# Antibody variants against a RelE/ParE family toxin

The target is a bacterial RelE/ParE family toxin from a type II toxin-antitoxin system. The modeled site comprises its N-terminal strand, one face of a helix, and a pair of later strands with their connecting loop.

Target sequence: MARIELAAAAVEDLVRLIAVLSLSDDTTDRVRRSIQPLADLPRLGPELHGRWAPLRFLLGPWRWMLILYTYEEDVDHVVIITIQDARSSGAALLASG

Starting antibody Fv: VH: QVQLVQSGAEVKKPGASVKVSCKASGYTFTSYSIHWVRQAPGQGLEWMGRIRPYDGETKYAPRLQDRVTMTRDTSTSTVYMELSSLRSEDTAVYYCARVDKHGIKYWGQGTTVTVSS VL: DVVMTQSPLSLPVTLGQPASISCKSSQSLEAFIGPSSLNWFQQRPGQSPRRLIYEASNRDSGVPDRFSGSGSGTDFTLKISRVEAEDVGVYYCMQYMFFTATFGQGTRLEIK

Predicted starting complex, target first:
């Protein structure tokens, strides 16, 4: 099963989203559960194109939450690179790709 | 059986470069990263960097990144480590090592590089 | 950079007695999901390193059960329940978390 880690930027993104959107105290646990399938199926998320390639993505516990990740096959390691609000201008670039 | 066979010992002068080879066999060469680790006489292990043979992507230790280059040749299942601007403190045994899913697992026999004037 | 610090650096042990080696990381090695990225290696004189423990606590194949690993977060331990003459060598912890690796300084185990 793949090991899953959050990059420093993804941790910062999650903290910011919780604060800005007043998300519940269990948000981190909900995120953990939503990405659990990557442990067995690390290529589950589709690959992005353009400036975000070769990142993959999943939706988090809410349909607005984009979770961007990479998979390092040789050590079976998933790294969550960033977590974005799909409704923001930065996320609009992901949707266009 | 996984096997990593390294090139032979080298003697170099300060300021020169050295290129050590590591030929892999017994597995699908492009499926696993190769790491380079060195050990100065009487000293501990120092990680130098790694190369992913599939696409040639590298990561290097910050202390060495200006002097080290790792390459691979998929047609010969061989990785190379080149260290430039050699100094006496670069005298060491240089190992290539392959990962498995749990970290570094398979080690080459080591290549002694001696830097002396 | 993740710094790995071992103690003790020199470990003289009476044959048949237990030995314990500590390894501390400068930052947590806990994954968000899954096990810690921590290996232990043994290097006998004149030989390449040999992996003993992976994921902090799992013995690699062919490793005697007198070797055990434990720990989480920043604190990890390798134990040998009864030291044998063949255990002489240097022991290293290694973190493998951020697409890079770092080794501890090594612990030299000697029979006194």
């Amino acid at each position: 099963m793949a090991r899953i880690e959050l990059a420093a930027a993804a941790v910062e993104d999650l903290v910011r989203l919780i604060a800005v959107l007043s998300l519940s105290d269990d948000t981190t646990d909900r995120v953990r559960r939503s990405i659990q399938p990557l442990a067995d199926l690390p290529r589950l998320g589709p690959e992005l194109h353009g400036r975000w390639a070769p990142l993959r993505f999943l939706l988090g516990p809410w349909r607005w939450m984009l979770i961007l990740y990479t998979y390092e096959e040789d050590v079976d390691h998933v790294v969550i690179i960033t977590i974005q609000d799909a409704r923001s201008s930065g996320a609009a670039l992901l949707a266009s790709g | 059986q996984v096997q990593l066979v390294q090139s032979g010992a080298e003697v170099k002068k300060p300021g020169a470069s050295v290129k050590v080879s590591c030929k892999a066999s017994g597995y699908t060469f492009t499926s696993y990263s190769i790491h380079w680790v060195r050990q100065a006489p009487g000293q501990g292990l120092e990680w130098m960097g790694r190369i992913r043979p599939y696409d040639g992507e590298t990561k290097y230790a910050p202390r060495l990144q200006d002097r080290v280059t790792m390459t691979r040749d998929t047609s010969t299942s061989t990785v190379y480590m080149e260290l430039s601007s050699l100094r006496s403190e670069d005298t060491a045994v240089y190992y290539c090592a392959r990962v498995d899913k749990h970290g570094i697992k398979y080690w080459g026999q080591g290549t002694t590089v001696t830097v002396s004037s | 950079d993740v710094v790995m610090t071992q103690s003790p650096l020199s470990l003289p042990v009476t044959l048949g007695q237990p030995a314990s080696i500590s390894c501390k990381s400068s930052q947590s090695l806990e994954a968000f999901i899954g096990p810690s990225s921590l290996n232990w290696f043994q290097q006998r004189p004149g030989q390449s390193p040999r992996r003993l423990i992976y994921e902090a606590s799992n013995r690699d194949s062919g490793v005697p059960d007198r070797f055990s690993g434990s720990g989480s977060g920043t604190d990890f331990t390798l134990k040998i329940s009864r030291v044998e003459a063949e255990d002489v060598g240097v022991y290293y912890c290694m973190q493998y978390m951020f697409f890079t690796a770092t080794f501890g300084q090594g612990t030299r185990l000697e029979i006194k």

All structures and outcomes here are computed rather than measured, so every effect on binding is a prediction. Binder residues carry the prefix H: (heavy chain) or L: (light chain), and unprefixed residues belong to the target. Numbering is sequential along each chain and follows no antibody scheme. Each trial edits the running best, initially the starting Fv, and is compared with it.

## CDR-L1 and CDR-H1

Trial 1 combines H:S33D + L:I33P. H:S33 hydrogen-bonds to D74, while L:I33 pairs its backbone with that of I4 and lies against I4, R32, I35 and Q36. Introduced into the binder, the edits give a predicted affinity that is severely compromised, and they are dropped. No reliable pose emerges. Aspartate may repel D74, and proline lacks a backbone amide hydrogen to donate, but their effects cannot be separated.

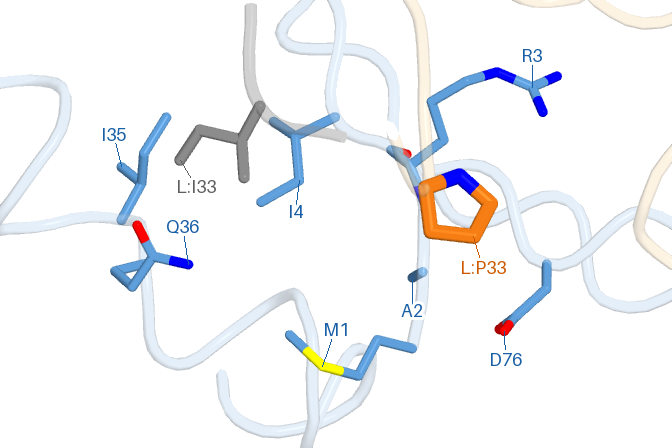
L:I33P overlaid on the earlier pose, with the old side chain gray, the new one orange, and target residues including I4, I35 and Q36 blue. Here and below, any dashes link polar atoms that lie close in one sampled model; the description keeps to bonds found in a majority of the models.

Trial 2 applies L:I33E alone, replacing the isoleucine that bridges I4 and the helix. The variant is predicted to show far weaker binding than the running best and is set aside. Its placement is uncertain, but burying a carboxylate beside I4 and I35 is probably costly, even with R32 nearby.

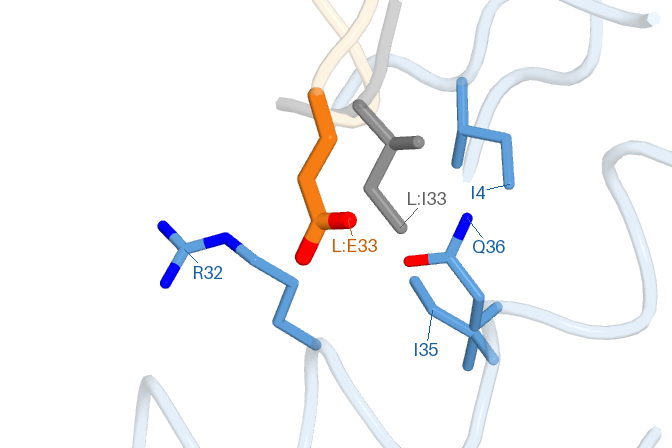
L:I33E overlaid on the earlier pose, beside I4, R32, I35 and Q36.

In trial 3 it is L:F32D that is evaluated. The phenylalanine contacts E5, L6, T28, R32 and I35, and its backbone hydrogen-bonds to I4 and R32. The result is predicted to be a much looser binder, so the starting design stands. No dependable complex is obtained. Aspartate likely removes a broad nonpolar contact while bringing negative charge near E5.

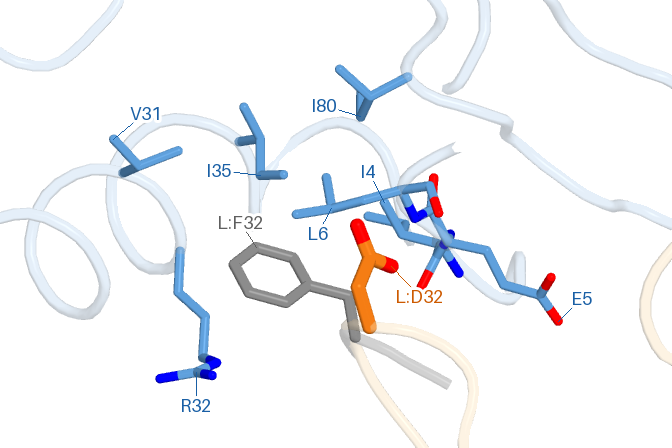
L:F32D placed on the earlier pose, among I4, E5, L6, V31, R32 and I35.

## CDR-L3 and CDR-H3

Trial 4, L:Y96F, removes the hydroxyl from a ring that rests on V75. The edit gives an improved predicted affinity and is carried forward. The phenylalanine touches both V75 and H77, and R3 trades a hydrogen bond with L:S37 for one with the L:P35 backbone. The gain may reflect this resettling of the interface more than the ring itself.

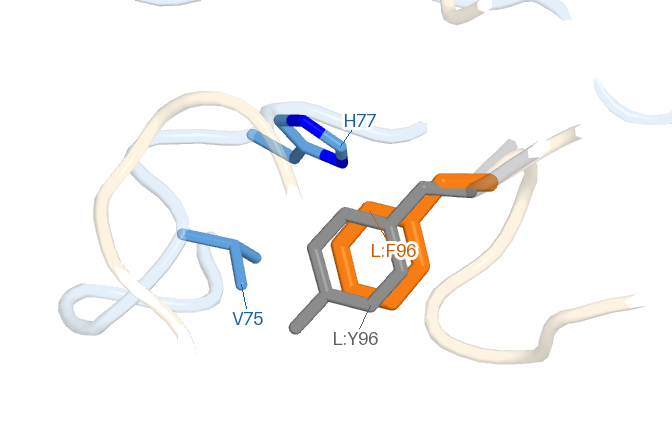
L:Y96F beside V75 and H77.

Trial 5 makes H:D100Y, at an aspartate that only grazes D74 and V75. This variant is expected to bind more weakly than the running best and is not kept. The tyrosine merely brushes D74, H:H102 gains contacts with D76 and H77, and H:E57 no longer sits near the like-charged E72. These seemingly favorable changes do not explain the loss.

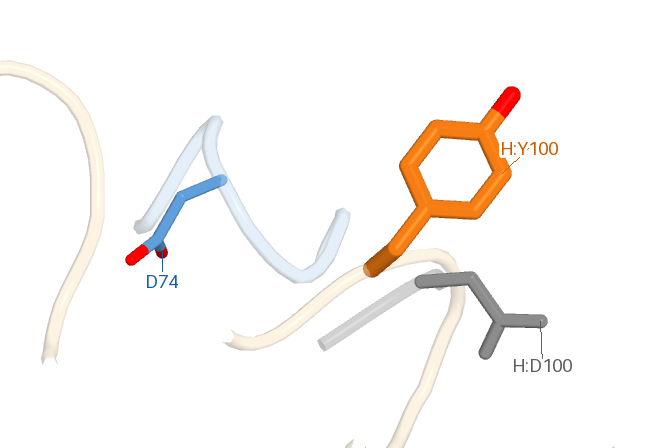
H:D100Y near D74.

Trial 6 evaluates L:F98L, where the phenylalanine lies across E5, L6, A7 and V79. The resulting Fv is modeled as a tighter binder and becomes the running best. Leucine retains contact with E5 and V79 and gains a backbone hydrogen bond to E5, which L:M97 now touches too. A smaller side chain plausibly lets the loop approach the N-terminal strand.

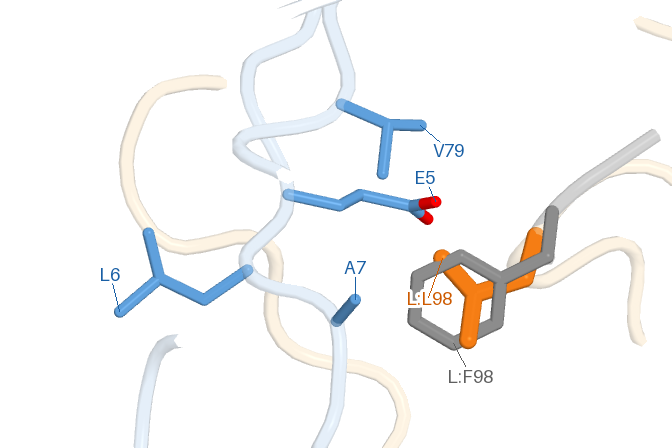
L:F98L with E5, L6, A7 and V79.

## Contacts across both chains

Trial 7 pairs H:K101S + L:F32Y. The lysine leans on D76, and the phenylalanine, its backbone bonded to I4 and R32, nestles among L6, T28, V31, R32 and I35. Together the edits sharply reduce predicted affinity and are discarded. The variant has no trustworthy pose. A hydroxyl may fit poorly in that largely nonpolar pocket, or the acidic loop may lose a useful positive neighbor.

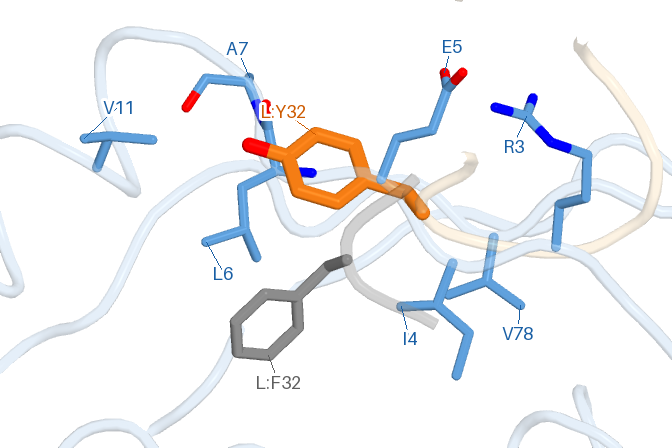
L:F32Y superimposed on the earlier pose, with R3, I4, E5, L6 and A7.

Trial 8 introduces H:R52G + L:F99Y. The arginine forms a salt bridge with E72, and the phenylalanine contacts E72, V75, H77 and V79. The variant is expected to show stronger binding, and both edits are carried forward. Glycine makes no lasting contact, but H:R50 takes over the salt bridge. Tyrosine preserves the packing and adds hydrogen bonds to T70 and the H77 backbone. Either edit could account for the gain.

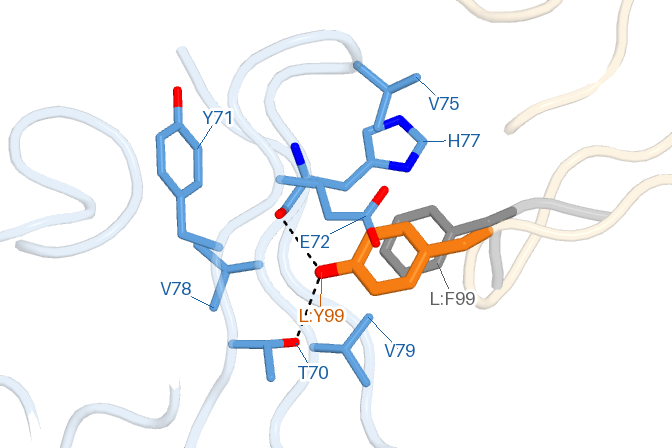
L:F99Y among T70, E72, V75, H77 and V79.

Trial 9 examines L:F96N, replacing the ring that covers V75 and H77. The result is predicted to be about as tight a binder as the running best, which is retained. Asparagine only skims R3, E5 and H77, while L:A31 gains contact with R3. The ring therefore seems dispensable in this background.

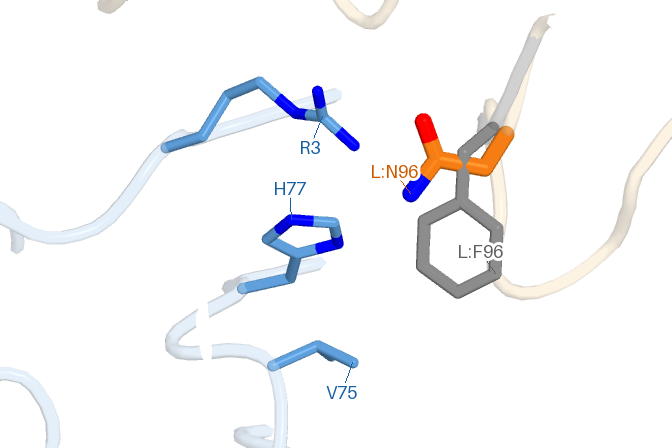
L:F96N with R3, V75 and H77.

Trial 10 joins H:S33M + L:L98F. The serine bonds to D74 through both side chain and backbone, while the leucine touches V79 and bonds to E5 through its backbone. With these edits, computed affinity is greatly compromised, and neither is kept. Methionine reaches E72 but retains only the backbone bond to D74. Phenylalanine contacts E5, L6 and V79 without the E5 bond, and the H:R50 salt bridge disappears. Lost polar contacts at either site may contribute.

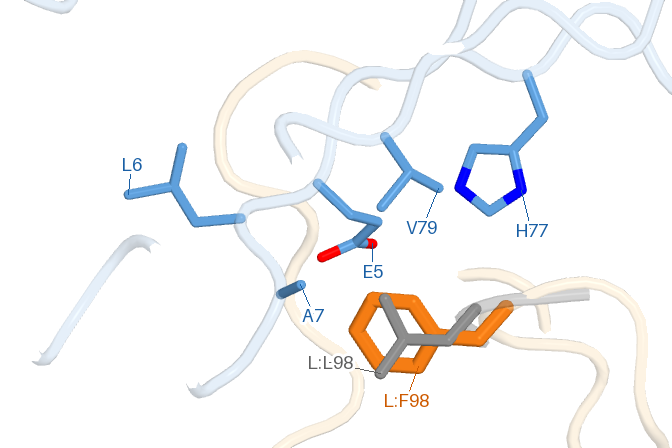
L:L98F beside E5, L6, A7, H77 and V79.

Trial 11, H:Y32K, replaces a tyrosine lying against D74. The variant is predicted to bind more weakly than the running best, so tyrosine stays. Lysine also touches D74, and L:A31 gains contact with R3, leaving no evident cause. The flat ring may simply offer a better surface than a flexible cation.

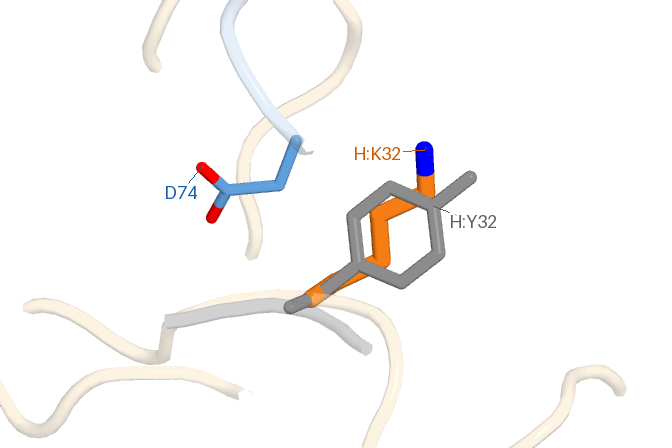
H:Y32K next to D74.

## Light-chain loops along the N-terminal strand

In trial 12 it is L:L98W that is evaluated, at the leucine that touches V79 and bonds through its backbone to E5. The result is modeled as a looser binder and is not adopted. Tryptophan spreads over E5, L6, A7 and V79, but the E5 hydrogen bond and the H:R50 salt bridge are lost. As with phenylalanine, aromatic bulk appears to displace the backbone.

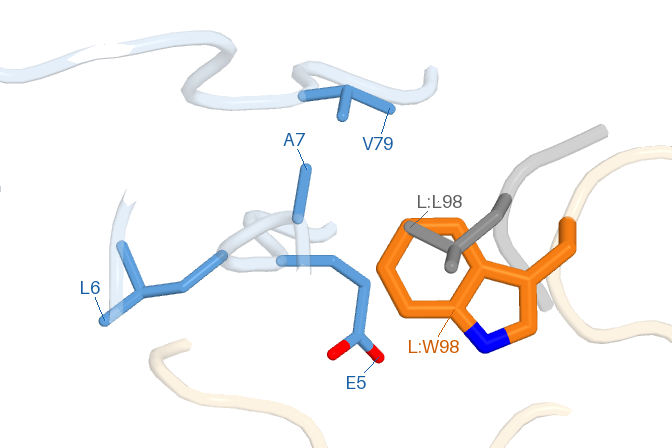
L:L98W with E5, L6, A7 and V79.

Trial 13 places L:A31D at an alanine in marginal contact with R3, I4 and E5. Introduced into the binder, it gives a far lower predicted affinity and is dropped. No well-defined pose is found. Aspartate might repel E5 or disturb the adjacent backbone pairing with I4.

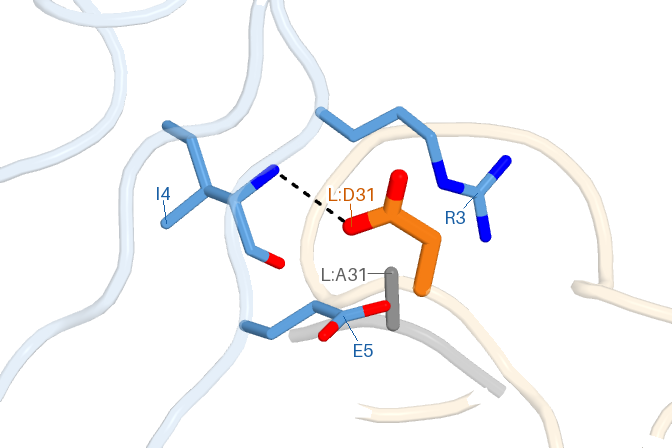
L:A31D overlaid on the earlier pose, near R3, I4 and E5.

Trial 14 combines L:I33F + L:S37K. The isoleucine sits between I4 and the helix, and in the current running best the serine again hydrogen-bonds to R3. The variant is expected to show far weaker binding and is set aside. It cannot be positioned reliably, so crowding by phenylalanine and repulsion between lysine and R3 both remain conjectures.

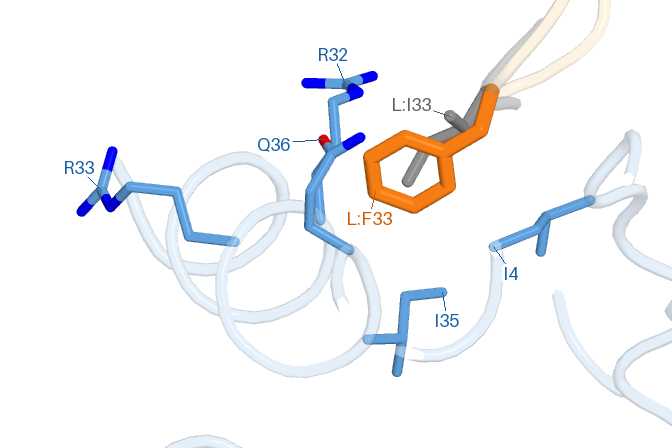
L:I33F placed on the earlier pose, among I4, R32, R33, I35 and Q36.

Trial 15 tests L:P35T, where proline rests against R3 and hydrogen-bonds to it through the backbone. The resulting Fv is predicted to bind more loosely, and proline is retained. Threonine loses the bond and scarcely reaches R3, suggesting that the rigid proline holds the loop in a suitable shape.

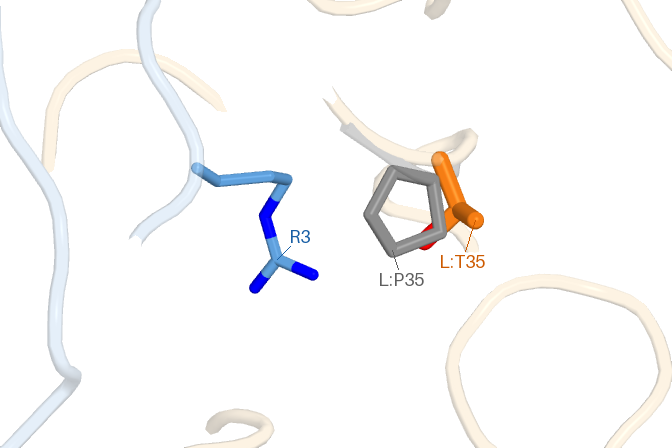
L:P35T beside R3.

Trial 16 makes L:F32I + L:L98P. The phenylalanine fills the pocket between L6 and the helix, and the leucine engages E5 and V79. The pair gives a severely compromised modeled affinity and is discarded. Isoleucine keeps the I4 pairing but loses T28, V31 and the hydrogen bond to R32. Proline gives up the E5 bond and contacts E72, V75, H77 and V79, while the H:R50 salt bridge is lost. Both edits plausibly contribute.

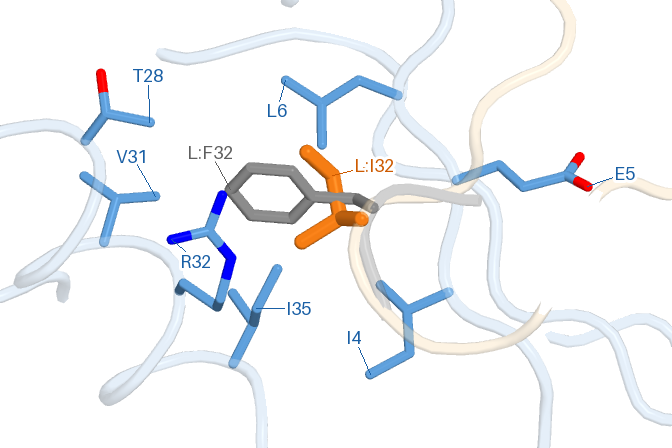
L:F32I among I4, L6, T28, V31, R32 and I35.

## CDR-L3 beside the acidic loop

Trial 17 applies L:Y99L. The tyrosine hydrogen-bonds to T70 and the H77 backbone and touches E72, V75, H77 and V79. The variant is predicted to show stronger binding, and it becomes the running best. Leucine contacts only E72 and H77, and both the H:R50 salt bridge and the contact of L:L98 with V79 disappear. These losses do not explain the gain, though they suggest that the tyrosine's hydrogen bonds are dispensable.

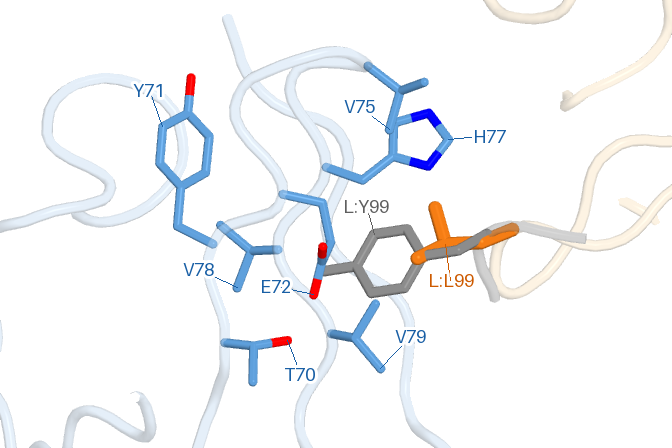
L:Y99L with T70, E72, V75, H77 and V79.

Trial 18 evaluates L:F96Y, restoring the hydroxyl to the ring over V75 and H77. The result is predicted to bind about as tightly as the running best, which stays in place. Tyrosine touches the same residues, so the earlier preference for phenylalanine apparently depends on the surrounding sequence.

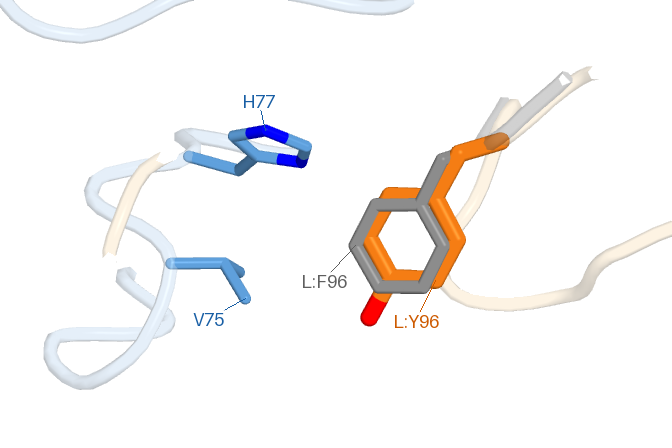
L:F96Y beside V75 and H77.

## The whole interface

The overall best design comes from trial 17 and carries H:R52G + L:Y96F + L:F98L + L:F99L relative to the start. It is predicted to bind far more strongly than the starting Fv.

Final sequence: VH: QVQLVQSGAEVKKPGASVKVSCKASGYTFTSYSIHWVRQAPGQGLEWMGRIGPYDGETKYAPRLQDRVTMTRDTSTSTVYMELSSLRSEDTAVYYCARVDKHGIKYWGQGTTVTVSS VL: DVVMTQSPLSLPVTLGQPASISCKSSQSLEAFIGPSSLNWFQQRPGQSPRRLIYEASNRDSGVPDRFSGSGSGTDFTLKISRVEAEDVGVYYCMQFMLLTATFGQGTRLEIK

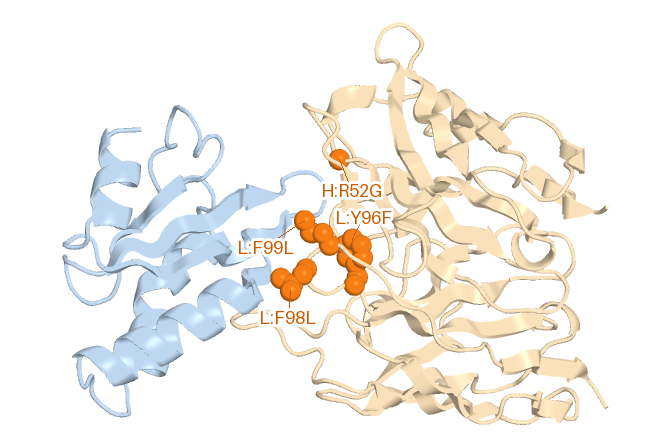
The whole final complex, with the target pale blue, the binder pale orange, and side chains that differ from the start as orange spheres.

The predictions favor a hydrophobic CDR-L1 tip, with L:F32 and L:I33 pairing their backbones with I4 and fitting their side chains between the strand and the helix. Alanine at L:31 and proline at L:35, next to R3, appear to support that arrangement. In CDR-L3 the predictions favor leucine over the aromatic residues tried at L:98, where it accompanies a backbone bond to E5, and over tyrosine at L:99. L:96 is more permissive. On the heavy chain, the favored design surrounds D74 with the H:Y32 ring, the small polar H:S33, nonpolar H:V99 and the H:K101 backbone, and it needs no salt bridge to E72.

The clearest thing to avoid is an acidic side chain at L:31, L:32 or L:33, each of which alone causes a large predicted loss. Lysine at H:32, tyrosine at H:100, threonine at L:35 and tryptophan at L:98 are also disfavored. Other replacements at L:32 and L:33, and those at H:33, H:101 and L:37, fare poorly but are tried only in pairs, so their individual costs remain uncertain.